User: The target is a B box-type domain-containing protein from Thermoprotei.

Target sequence: MYCEICGKKIRKVKRCKMCGRIVCESDFDEIKKICKICSLTLCELCEKQLAIGYCQRCEKLVCEDCSVKINAGYLCKNCYAYLER

Starting minibinder: NLPSEKEVERRLKEVARELIKILEKKVAEERKKGAPPPSPSEFIEMTIRYLYLGLNWLRQGMSVREVLDALRQMIQ

The predicted pose of the binder on its target:
Amino acid sequence: MYCEICGKKIRKVKRCKMCGRIVCESDFDEIKKICKICSLTLCELCEKQLAIGYCQRCEKLVCEDCSVKINAGYLCKNCYAYLER
Amino acid sequence: NLPSEKEVERRLKEVARELIKILEKKVAEERKKGAPPPSPSEFIEMTIRYLYLGLNWLRQGMSVREVLDALRQMIQ
């Protein structure tokens, strides 16, 4: 079986609970139980869901739940609240 | 001469931020041509697939700039 990140033959199989991909130990975050790609692309507000974009104001990576869609892309909920009256 | 895993992870985060900007620009260009926008899950999957290549290239010693240039060519 081959790692879906690095393509190397796997001795110990790890499955990312977030994207479902099979990866080797070196490409797996044991604390979060997800692959390192998912770990590095988590929403920077909640750290629980994968980012779907970035905030146009602060540039933080944001998931669907932590963002508000605007004409130019997204605002994170913090920046949206700051700009809203 | 090859970057440590800690340095690769730092560089990959930088690549991820710029890649998402590149993909958003491409989606906007394709919408002008009449293409439907991807769903959030489709956008996430595109990002993950390109980051797999980026991670492997960073481990081989490519710079952030070289990785982003290669990804831009693939996305066009």
């Amino acid at each position: 079986m081959y790692c879906e990140i690095c393509g190397k033959k796997i001795r110990k199989v790890k499955r990312c609970k977030m994207c479902g991909r099979i990866v080797c130990e070196s490409d797996f975050d044991e604390i979060k139980k997800i692959c390192k790609i998912c770990s590095l692309t988590l929403c920077e507000l909640c750290e629980k869901q994968l980012a779907i974009g970035y905030c146009q104001r602060c540039e933080k990576l944001v998931c669907e739940d932590c963002s508000v869609k605007i004409n130019a892309g997204y605002l994170c909920k913090n920046c949206y609240a700051y700009l809203e009256r | 001469n090859l970057p440590s895993e800690k340095e690769v992870e730092r560089r990959l985060k930088e690549v991820a931020r710029e890649l998402i900007k590149i993909l958003e620009k491409k989606v906007a260009e394709e919408r002008k041509k009449g293409a439907p926008p991807p769903s959030p899950s489709e956008f996430i999957e595109m990002t993950i697939r390109y980051l797999y290549l980026g991670l492997n290239w960073l481990r081989q010693g490519m710079s952030v700039r070289e990785v982003l240039d290669a990804l831009r060519q693939m996305i066009q």

How does this 76-residue design sit on the target?

Model: All structures and outcomes here are computed predictions, untested by experiment. Two binder helices form the interface. Helix 1 lies against target K36, L40, Y54 and L61, with salt bridges to K36, E44 and E59. Helix 2 covers target I5, I37, L50 and I52, and pairs charges with R21 and D27. Each trial is compared with the template, the best design so far.

User: What does R17Y do in helix 1?

Model: Predicted affinity holds about level, so the template stays. Tyrosine gives up arginine's salt bridge to target E44, but keeps the hydrogen bond to the target E59 backbone and rests against L61. The new packing may offset the lost charge pair.

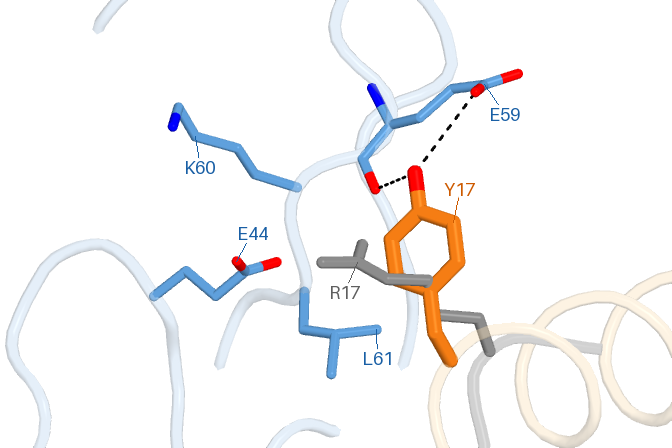
R17Y with target E44, E59 and L61, showing the old side chain in gray, the new in orange and target residues in blue. Only one of the repeated predictions is pictured each time, with dashes for its possible hydrogen bonds; the description keeps to bonds found in a majority of the models.

User: And R59Y, in helix 2?

Model: Computed binding goes down. Arginine forms a salt bridge with target D27, which the uncharged tyrosine only grazes. Binder N56 also loses its hydrogen bond to the target I5 backbone.

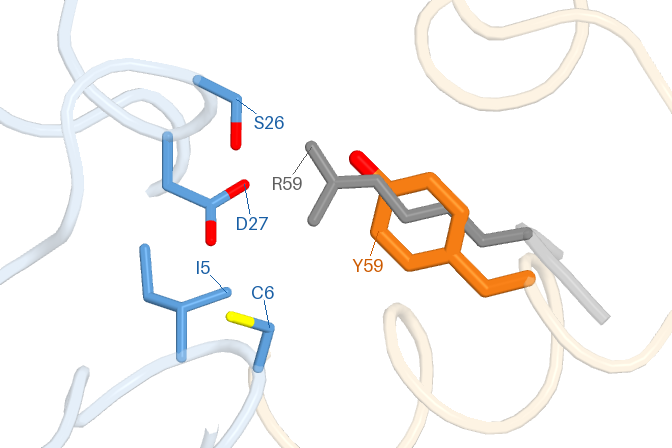
R59Y with target I5, S26 and D27.

User: What about E45R in the same helix?

Model: Predicted affinity decreases sharply. Glutamate pairs with target R21, whereas the new arginine cannot be placed reliably. Repulsion between the two positive charges is a likely cause.

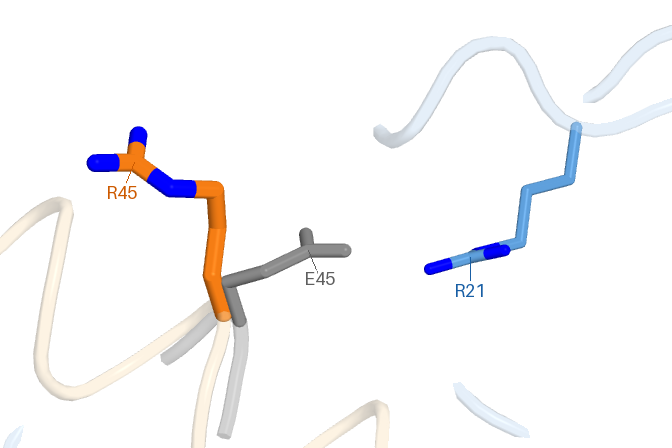
E45R with target R21.

User: How does A16Y fare in helix 1?

Model: It is computed to be favorable and joins the template. Alanine hardly reaches target T41, while tyrosine lies against both T41 and L61, probably filling unused space. Binder K13 and R17 lose their salt bridges to target E44, and R17 instead meets target Y54 and pairs with E59.

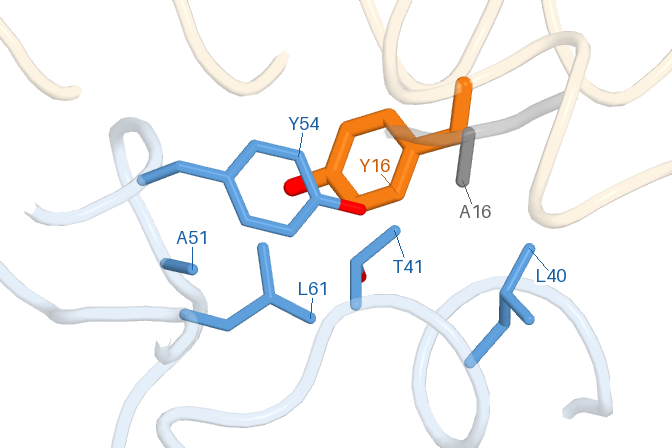
A16Y with target T41, Y54 and L61.

User: What happens with Y52E in helix 2?

Model: Computed binding goes down. Tyrosine covers target I5, R21 and I37. Glutamate gains a salt bridge to that arginine but leaves both isoleucines, suggesting that nonpolar contact matters more here than a charge pair.

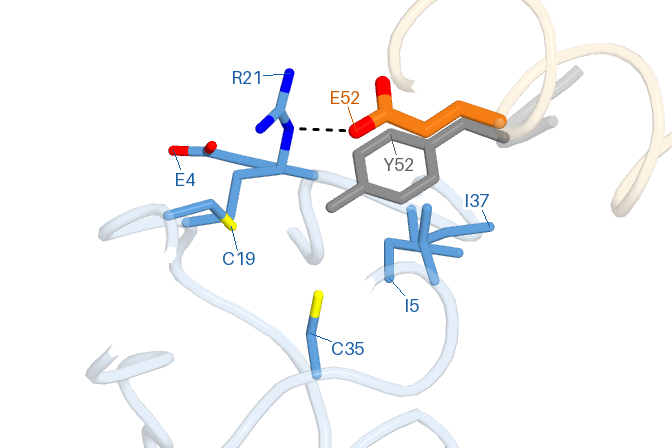
Y52E with target I5, R21 and I37.

User: And R17N?

Model: Predicted affinity decreases greatly. The template's arginine leans on target Y54 and pairs with E59, but asparagine makes no lasting contact. Since tyrosine is tolerated in the starting design, reach may matter more than charge.

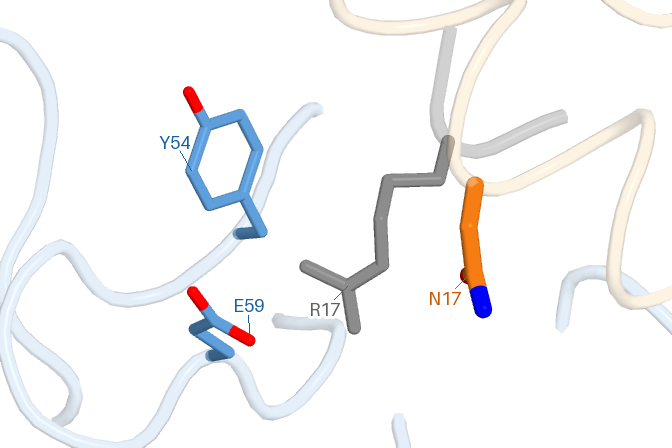
R17N with target Y54 and E59.

User: What does N56R do in helix 2?

Model: Computed binding is essentially unchanged, and asparagine stays. Both side chains hydrogen-bond to the target I5 backbone, and arginine also reaches that of E4. Binder L12 and K13 lose their packing against target L40, which may cancel any benefit.

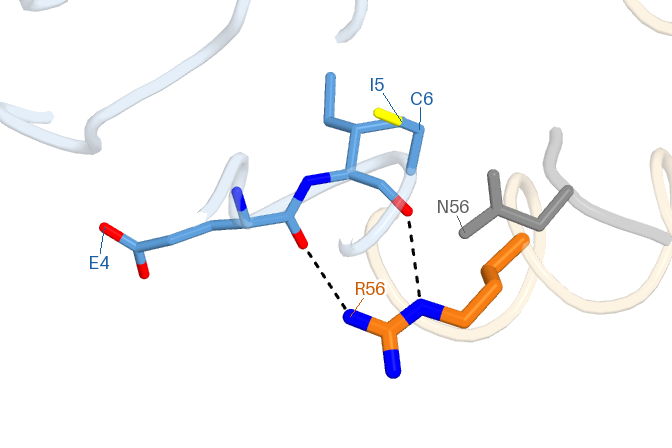
N56R with target E4 and I5.

User: How about Y52F?

Model: It is computed to be neutral, so the template keeps tyrosine. Phenylalanine retains the contacts with target I5, R21 and I37 and adds one with E4. The hydroxyl appears dispensable.

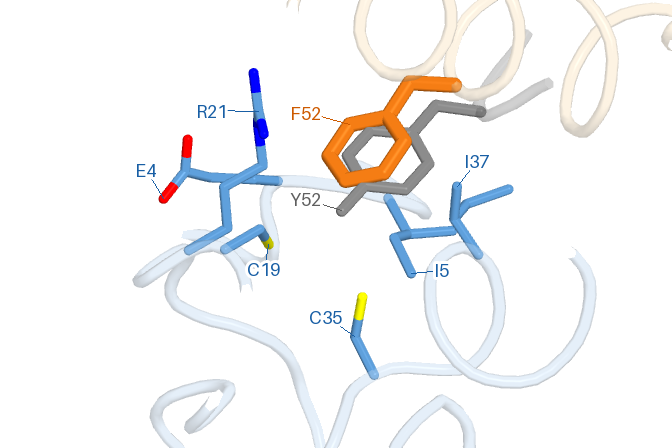
Y52F with target E4, I5, R21 and I37.

User: What comes of E9L in helix 1?

Model: Predicted affinity increases, and E9L is carried forward with A16Y. Leucine trades a salt bridge with target K36 for packing against it, plausibly along the lysine's hydrocarbon stem. Binder K13 also regains its hydrogen bond to the target L40 backbone and its salt bridge to E44, which may contribute.

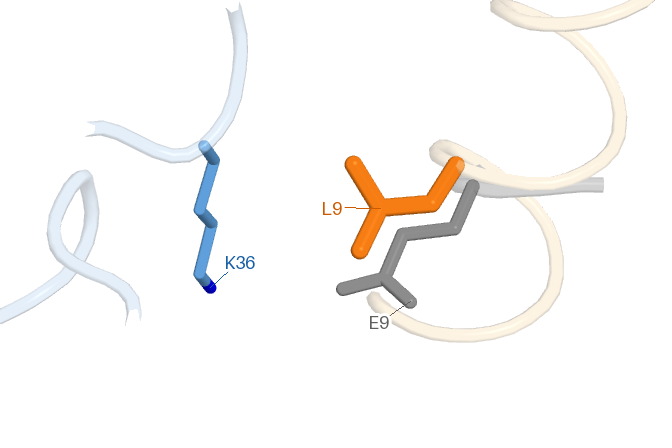
E9L with target K36.

User: And E24R, farther along that helix?

Model: Computed binding stays about the same, as does the template. Glutamate only brushes target Y74. Arginine rests against that ring and hydrogen-bonds to the target I52 backbone, but these added contacts bring no clear gain.

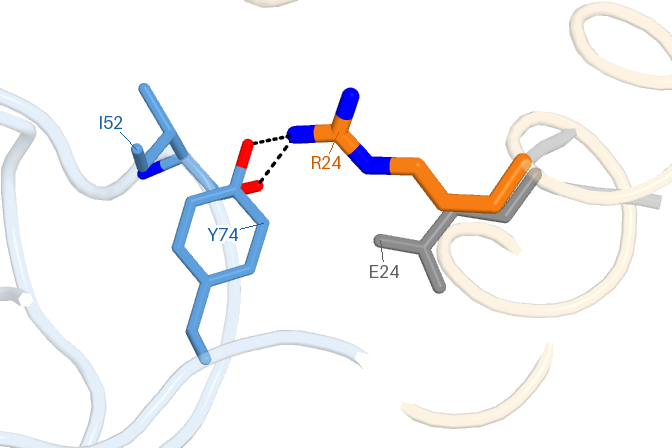
E24R with target I52 and Y74.

User: What about L12A in helix 1?

Model: The substitution is computed to be unfavorable. Both residues touch target L40, but the smaller alanine presumably buries less of it. Neighboring binder K13 also loses its hydrogen bond to that residue's backbone.

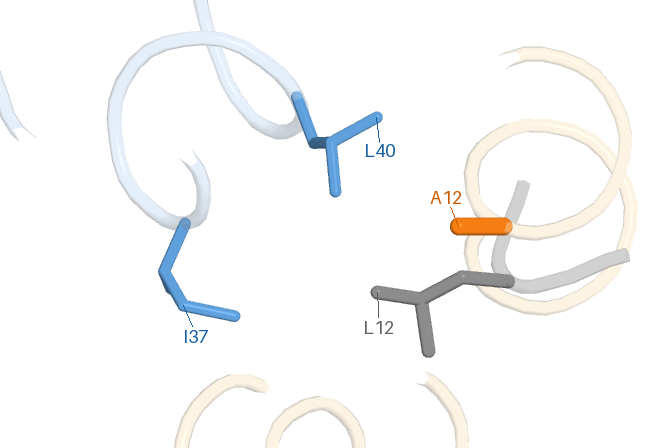
L12A with target I37 and L40.

User: How does K13T fare?

Model: Predicted affinity decreases. Lysine lies along target L40, hydrogen-bonds to its backbone and pairs with target E44. Threonine, short and uncharged, only skims L40, so both length and charge probably help here.

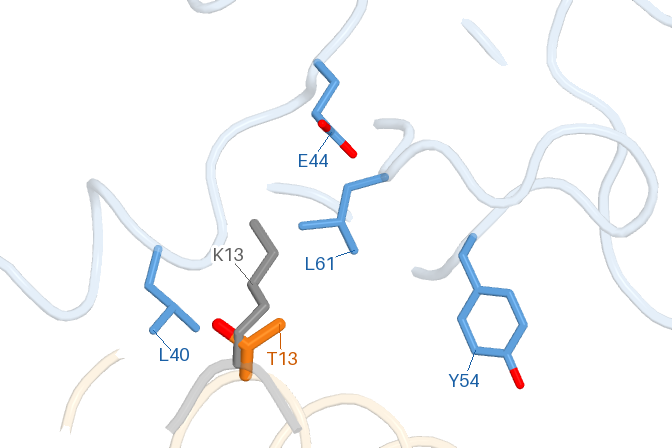
K13T with target L40 and E44.

User: What does E24V do?

Model: Predicted affinity hardly moves, and glutamate stays. Valine sits against target Y54 in place of glutamate's faint contact with Y74. With acidic, basic and nonpolar residues faring alike, this position seems permissive.

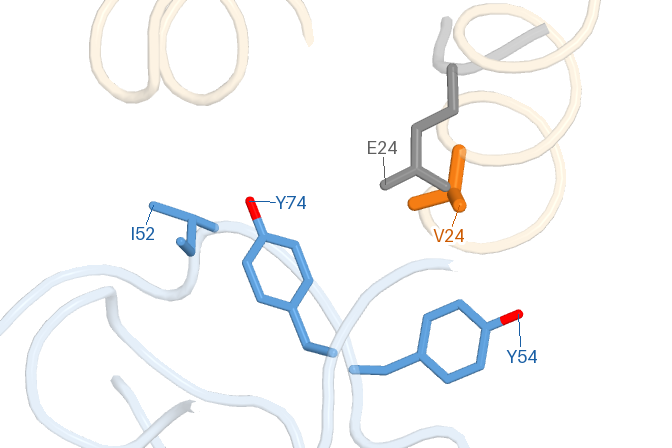
E24V with target Y54 and Y74.

User: And L55F in helix 2?

Model: Computed binding holds steady, leaving the template as it is. Leucine contacts target I37, and phenylalanine spans both I37 and I5. There seems to be room for a ring, though no reward for it.

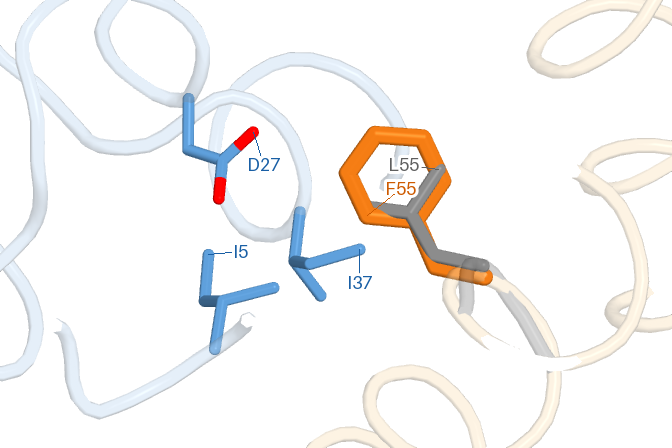
L55F with target I5 and I37.

User: What happens with I44W in that helix?

Model: Computed binding goes down steeply. Isoleucine nestles against target L50, A51 and I52. Tryptophan keeps only L50 of these and reaches T41, while several helix 1 contacts rearrange. Its bulk may disturb how the helices seat.

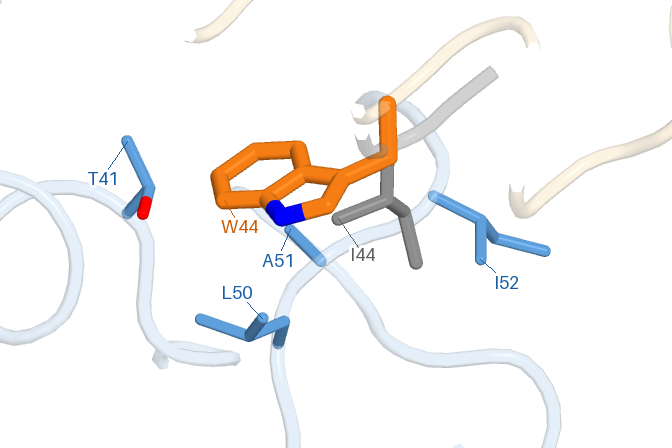
I44W with target T41, L50, A51 and I52.

User: How about L51A, also in helix 2?

Model: It is computed to be strongly unfavorable. Alanine still touches target I37, as leucine does, so that contact alone does not explain the size of the effect. The smaller side chain may leave a cavity, and binder K13, I20 and I44 each lose an interaction.

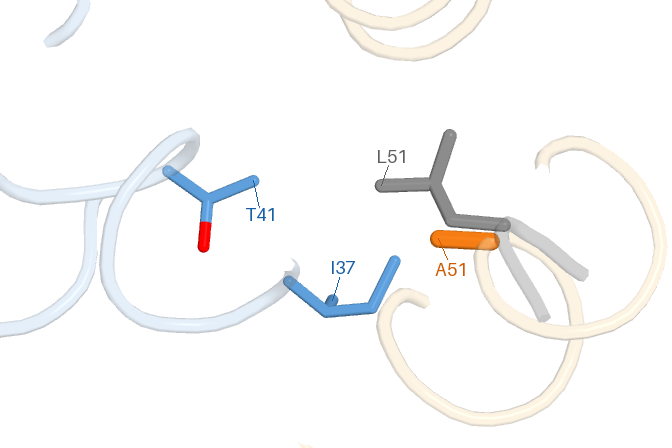
L51A with target I37 and T41.

User: What does R59D do?

Model: Predicted affinity decreases by a wide margin. Arginine, despite lying near target K36, pairs with D27 and hydrogen-bonds to the S26 backbone. Aspartate holds no stable contact, and binder K13, Y52 and N56 lose hydrogen bonds. Repulsion from target D27 could explain why it costs more than tyrosine.

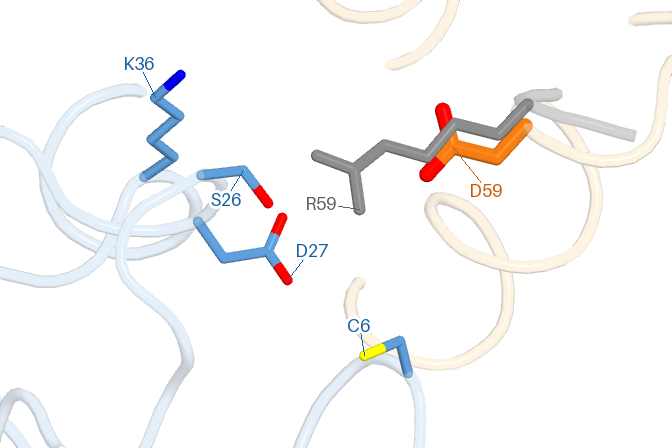
R59D with target S26, D27 and K36.

User: And Y52I?

Model: Computed binding goes up substantially, and Y52I enters the template. Isoleucine keeps the packing against target I5 and R21, while giving up tyrosine's contact with I37 and hydrogen bond to R21. Elsewhere, binder Y16 gains contact with target Y54. The contacts do not readily explain so large a gain, but a compact nonpolar side chain may seat better than a ring or a charge.

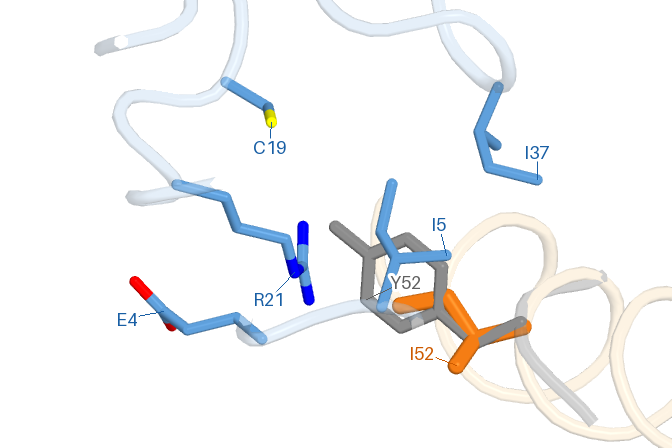
Y52I with target I5, R21 and I37.

User: Which design ranks highest overall?

Model: The one carrying E9L, A16Y and Y52I, whose predicted affinity is far above that of the start.

Its sequence: NLPSEKEVLRRLKEVYRELIKILEKKVAEERKKGAPPPSPSEFIEMTIRYLILGLNWLRQGMSVREVLDALRQMIQ

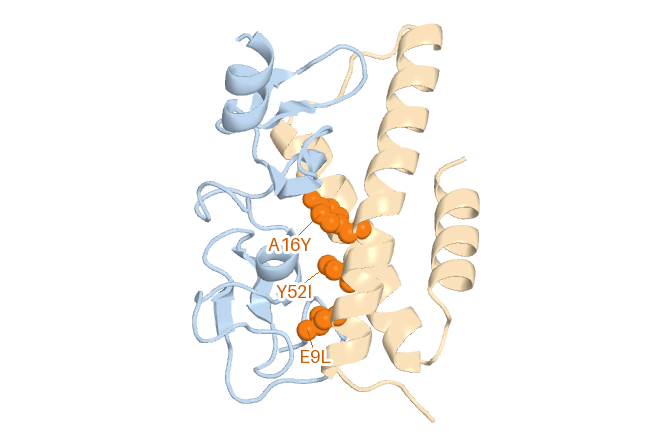
The whole complex, with the target in pale blue, the binder in pale orange and the E9L, A16Y and Y52I side chains as orange spheres.

User: What does this target want from a binder?

Model: The predictions favor a closely fitted nonpolar face on helix 2. Binder I44 meets target L50 and I52, binder I48, L51 and L55 surround target I37, and an isoleucine at binder position 52 covers target I5 and R21. Complementary charges flank that face, with binder E45 opposite target R21 and binder R59 opposite target D27.

On helix 1, they favor leucine at positions 9 and 12, a lysine at 13 to reach target L40 and E44, a tyrosine at 16 across target T41, Y54 and L61, and a long or aromatic side chain at 17. Binder positions 24, 55 and 56 tolerate the substitutions tried.

They disfavor reversing the charge at binder position 45, removing or reversing it at 59, shortening 12, 13, 17 or 51, placing tryptophan at 44, and putting an acid at 52.